# Side-chain swaps in a nanobody against a Rhodoblastus histidine phosphatase family protein

The target was a histidine phosphatase family protein from Rhodoblastus.

Target sequence: MSRQLLLLRHAKSSWDEPDLSDHERPLAKRGRKAGALLREFFRAEAIRPDLVLVSSAKRALETLDALNPWASPPPVEILPALYHAAPETILETIRAAPGSARILLVIAHNPGLHDFALRLSGASNAAPARRMAEAYPTGALAQFELDRPWAELELNGGKLTRFVTPKELSAMERAP

Starting nanobody, numbered sequentially along the chain: EVQLVESGGGLVQAGGSLRLSCVASGITISDHDMAWYRQPPGNERDWVATIVGDSTNYADSVKGRFTVSRDNAKNTLYLQMNSLEPEDTATYYCWDDDTNIWGQGTLVTVSS

All structures and effects below were predicted by a model, and real binding may differ.

(1) The first mutant carried N100D in CDR3, where the asparagine had rested against target H114 and hydrogen-bonded to H114 and D115. The swap was predicted to weaken binding greatly, and the starting design remained the baseline. No reliable complex emerged, possibly because the new carboxylate repelled target D115.

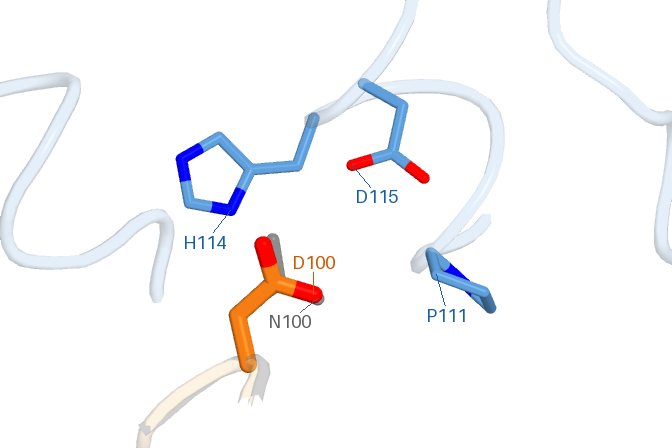
N100D overlaid on the baseline pose near target P111, H114 and D115, with the old side chain gray, the new one orange and target residues blue. Throughout, dashed lines are the polar contacts of just the one model drawn; the text counts only contacts that most of the models share.

(2) N57R replaced a CDR2 asparagine that touched target W15 and D22 and hydrogen-bonded to the backbone of L20 and D22. The mutant was superior by the score and became the baseline. Arginine lay against target W15, D22 and R25 and bonded to the backbone of E17 and L20. Its longer reach along this loop probably outweighed the like charge of R25.

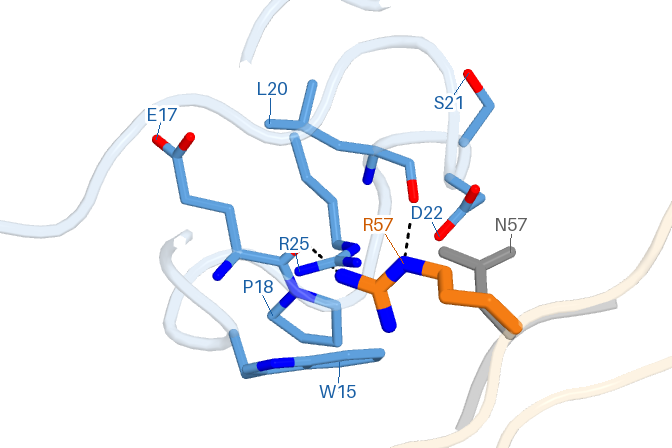
N57R with target W15, E17, L20, D22 and R25.

(3) D33H+R57F+D97G altered that arginine and two aspartates, D33 in CDR1 and D97 in CDR3, which formed salt bridges with target K12 and R9, respectively. Predicted binding fell sharply. The model could not place the nanobody with confidence; lost charge pairs and backbone bonds could both have contributed.

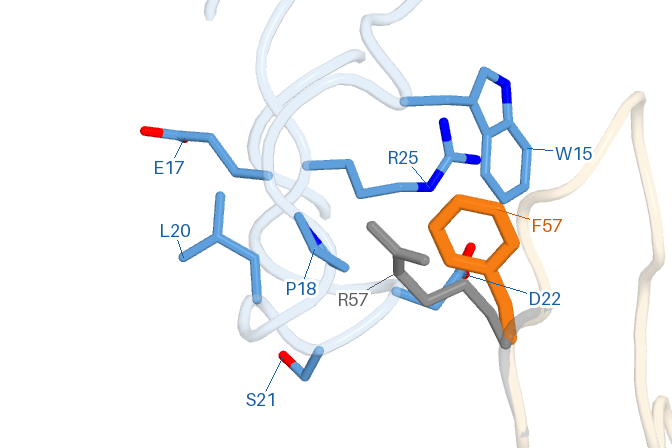
R57F overlaid on the baseline pose near target W15, D22 and R25.

(4) S55Y enlarged a CDR2 serine that sat against target W15. By the score, this mutant was far inferior. Tyrosine still touched W15, but binder T50 lost its contact with that ring and binder D33 lost its salt bridge to target K12, suggesting that the added bulk shifted the neighboring interface.

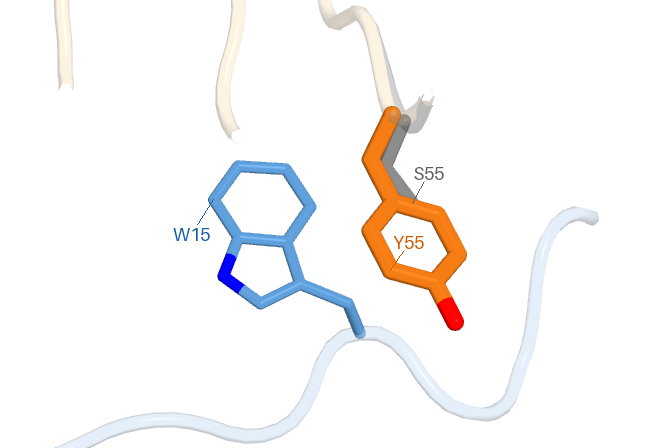
S55Y beside target W15.

(5) R57H exchanged the arginine that bonded to the backbone of target E17 and L20. Binding was predicted to weaken markedly, and no dependable pose was found. Histidine, shorter and mostly neutral, probably could not span the loop in the same way.

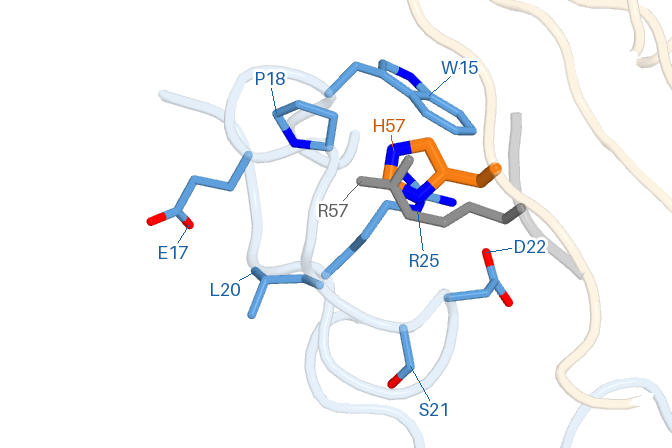
R57H with target W15, E17, L20 and D22.

(6) R57Y+T99F+N100S changed the same arginine, a CDR3 threonine without a steady target contact, and the asparagine beside target H114 and D115. The combination scored as far inferior to the baseline. Its binding mode was uncertain, and the loss could not be assigned to any one swap.

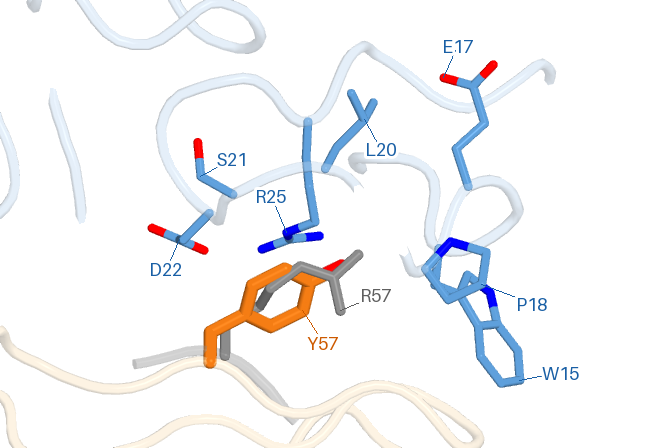
R57Y with target W15, D22 and R25.

(7) T50S removed a methyl group from a CDR2 threonine that leaned on target W15. The swap was predicted to weaken binding. Serine only grazed the tryptophan, so the methyl group seemed to supply useful nonpolar contact.

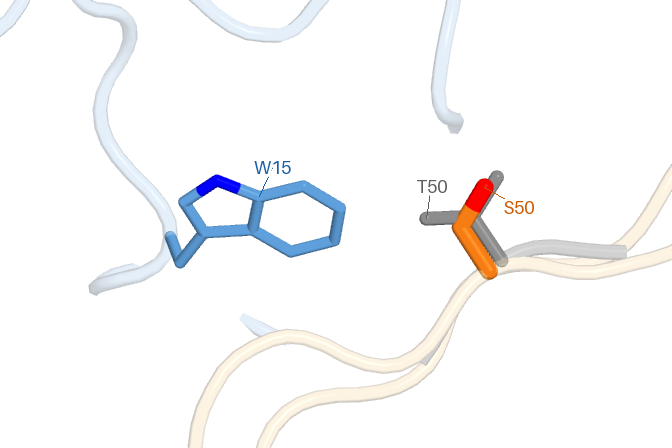
T50S beside target W15.

(8) V52H+G53R+S55Y changed three CDR2 residues, of which V52 and S55 touched target W15 and G53 had no lasting partner. This mutant proved superior by the score, and all three swaps entered the baseline. H52 and Y55 both met target W15, while R53 made no steady contact. Because S55Y alone had been harmful, one or both of its companions presumably compensated, although the contacts did not show how.

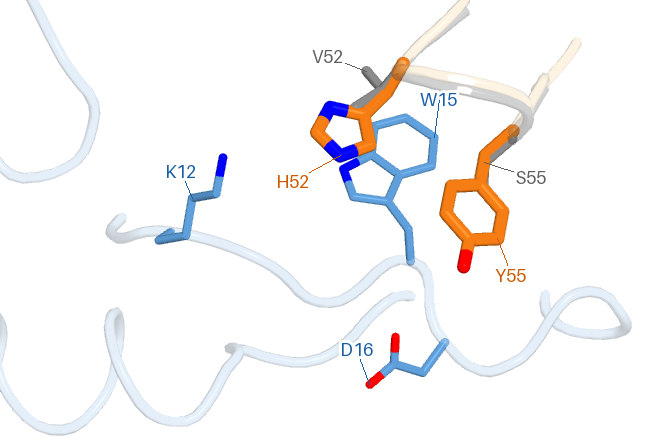
V52H and S55Y with target K12, W15 and D16.

(9) In Y55F+R57K+N100R, the replaced tyrosine had touched target W15, the arginine the loop from W15 to R25, and the asparagine H114 and D115. Predicted binding was about unchanged, and the baseline was kept. F55 added a contact with target P18, and K57 bonded to the backbone of target P18 and L20. R100 turned to the backbone of target E134, while binder W95 lost contact with target N110. Gains and losses may have cancelled.

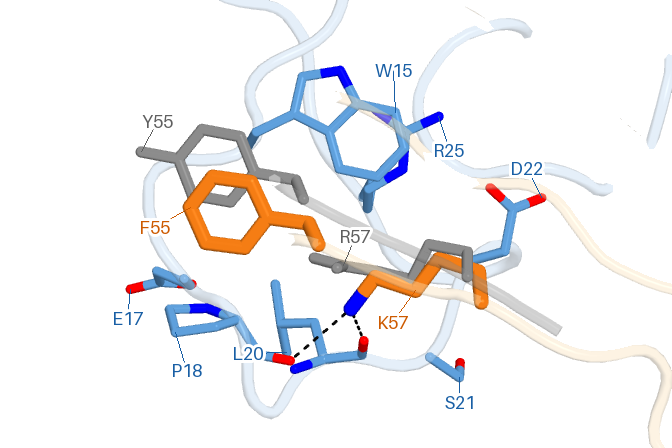
R57K and Y55F with target W15, P18, L20 and D22.

(10) Y55A cut the tyrosine lying against target W15 down to a methyl group. It was predicted to strengthen binding and was carried forward. Alanine still reached W15. Together with mutant 4, this suggested that a small residue could make the contact with less crowding.

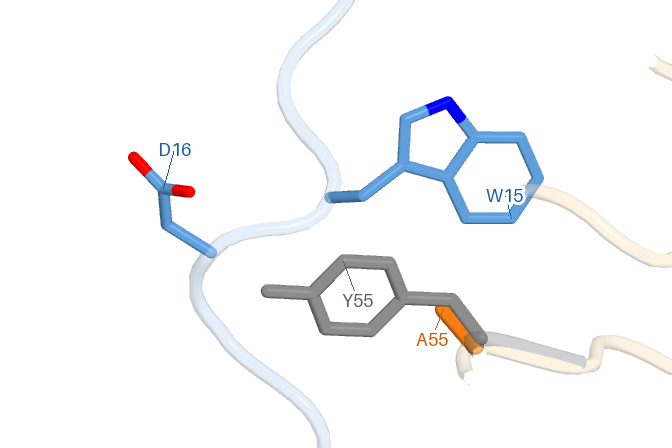
Y55A with target W15 and D16.

(11) D33S removed the CDR1 charge paired with target K12. The score hardly moved, and the swap was not adopted. Serine had no steady target contact, implying that the salt bridge added little, perhaps because pairing barely repaid the cost of stripping water from both charges.

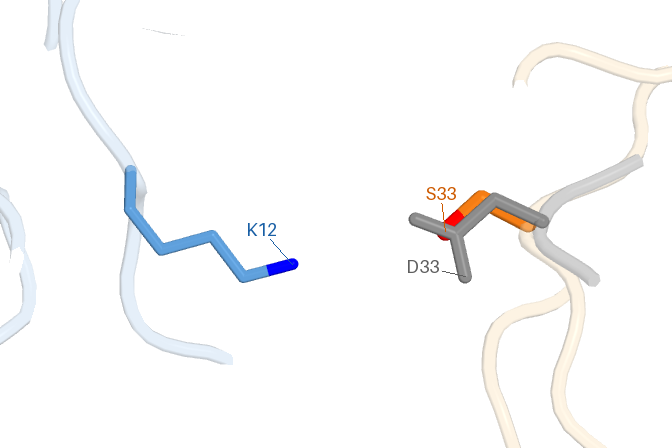
D33S beside target K12.

(12) D97A removed the CDR3 carboxylate paired with target R9. The mutant was inferior by the score. Alanine offered no replacement contact, so this salt bridge appeared to matter more than the one to target K12.

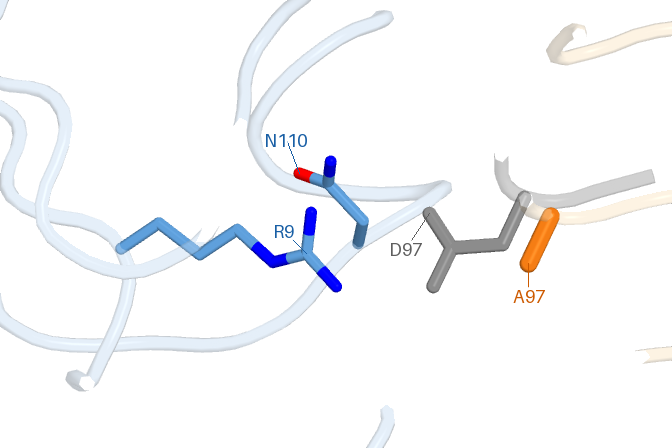
D97A with target R9 and N110.

(13) D33Y put an aromatic ring in place of the aspartate bridging to target K12. Much weaker binding was predicted. Tyrosine settled against target W15 instead. Since serine had been tolerated, the likely cause was bulk near a tryptophan already occupied by CDR2, rather than the missing charge.

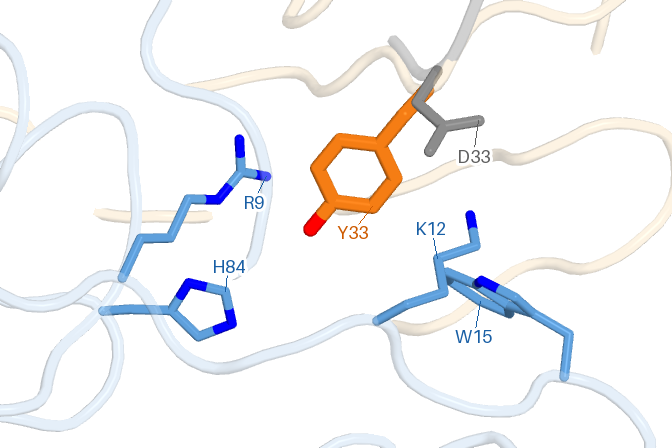
D33Y with target R9, K12, W15 and H84.

(14) R57K, now alone, replaced the arginine bonded to the backbone of target E17 and L20. It scored about level with the baseline, which retained arginine. Lysine kept the loop contacts and added a backbone bond to target P18, while binder N100 lost its hydrogen bond to target H114. Either long, flexible hydrogen-bond donor seemed to suit the loop.

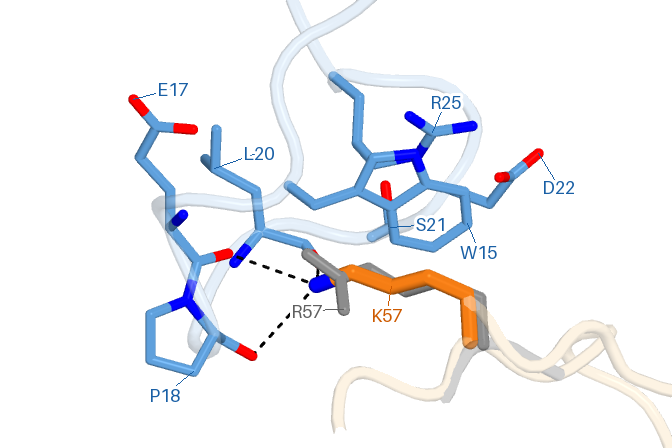
R57K with target W15, E17, P18, L20 and D22.

(15) H52E placed an acid where the CDR2 histidine had met target W15. This swap was predicted to weaken binding severely, leaving no well-defined complex. Valine and histidine had both been accommodated, so a negative charge against the indole ring was plausibly the difficulty.

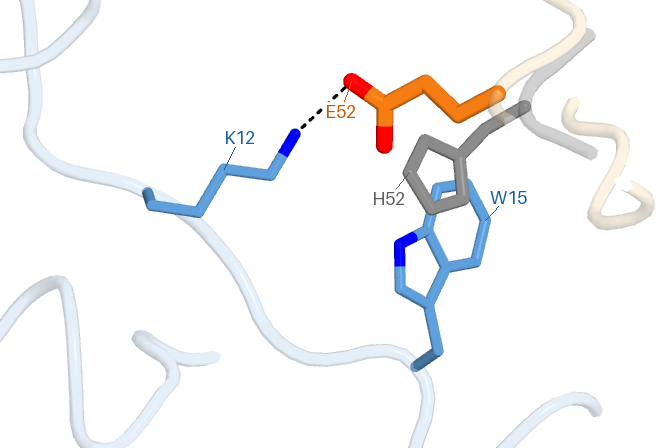
H52E with target K12 and W15.

(16) A55W+D97Y+N100V replaced the alanine on target W15, the aspartate paired with target R9, and the asparagine bonded to target H114 and D115. The result was far inferior by the score and could not be positioned reliably. Added bulk and lost polar contacts were both possible causes.

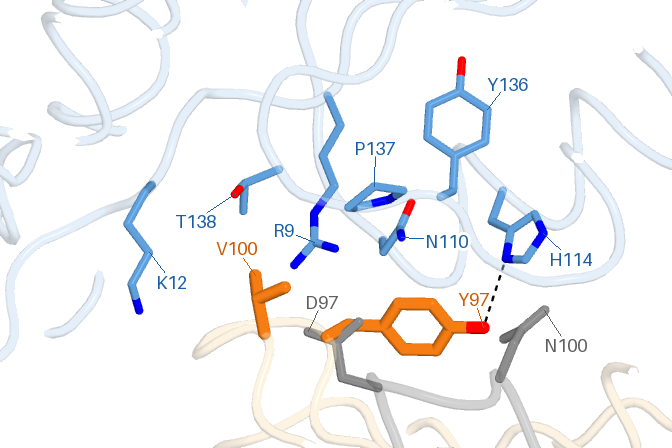
D97Y and N100V with target R9, K12, N110 and H114.

(17) T50M+H52F+D97N changed two residues touching target W15 and neutralized the partner of target R9. A large drop in binding was predicted, with no trustworthy pose. Crowding at W15 may have compounded the lost charge pair, but the effects were not separated.

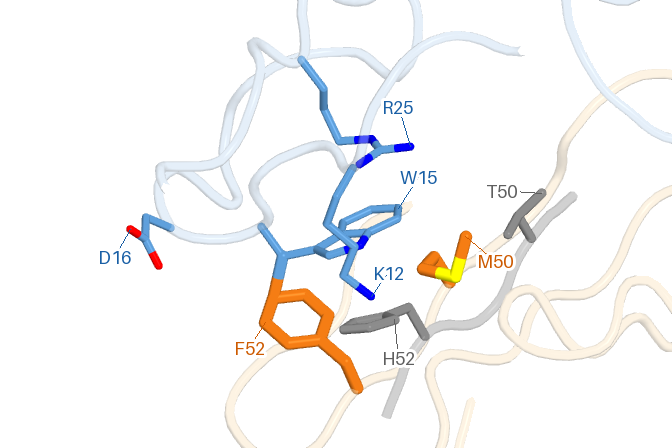
H52F and T50M with target K12, W15, D16 and R25.

(18) T50D introduced a carboxylate at the threonine resting on target W15. The mutant was far inferior by the score. Aspartate gave up that contact and sat near target D22, so repulsion probably added to the kind of packing loss seen with serine.

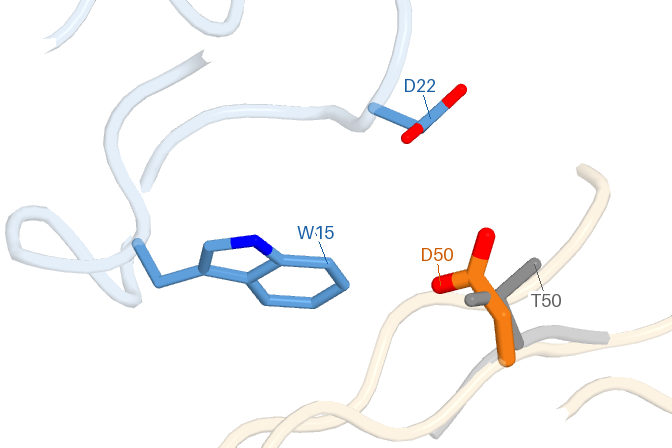
T50D with target W15 and D22.

The best design was mutant 10, which carried V52H+G53R+S55A+N57R relative to the start. It was far superior to the starting nanobody by the score, and its interface was predicted with confidence.

Final sequence: EVQLVESGGGLVQAGGSLRLSCVASGITISDHDMAWYRQPPGNERDWVATIHRDATRYADSVKGRFTVSRDNAKNTLYLQMNSLEPEDTATYYCWDDDTNIWGQGTLVTVSS

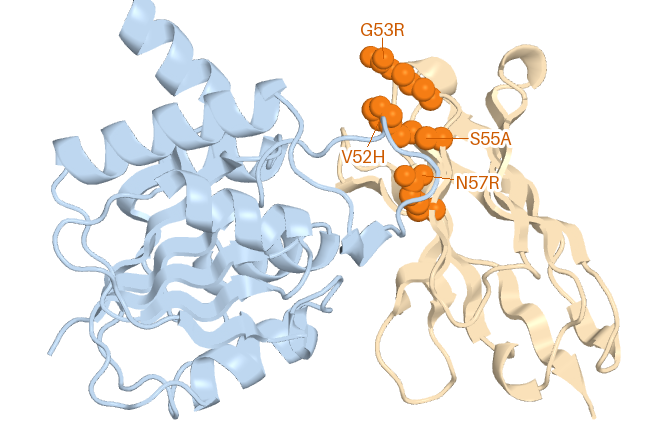
The final complex, with the target pale blue, the nanobody pale orange and side chains that differ from the start as orange spheres.

The predictions favored a close but uncrowded fit of CDR2 around target W15, with threonine at binder position 50, histidine at 52 and a small residue at 55. H52 arrived together with R53, so their separate contributions remained unknown. Position 57 did best with arginine or lysine, which could donate hydrogen bonds along the target loop's backbone.

In CDR3, the model preferred aspartate at 97 opposite target R9, and asparagine at 100 suited target H114 and D115. Binder Y37, W95 and W102 on target P111, binder W47 on target D22 and H84, and binder E44 on target A86 and T89 completed the interface but were never varied. Position 33 accepted aspartate or serine. The predictions argued against acids at 50, 52 or 100, tyrosine at 33 or 55, and histidine at 57, where other rings also fared poorly but were tried only alongside further swaps.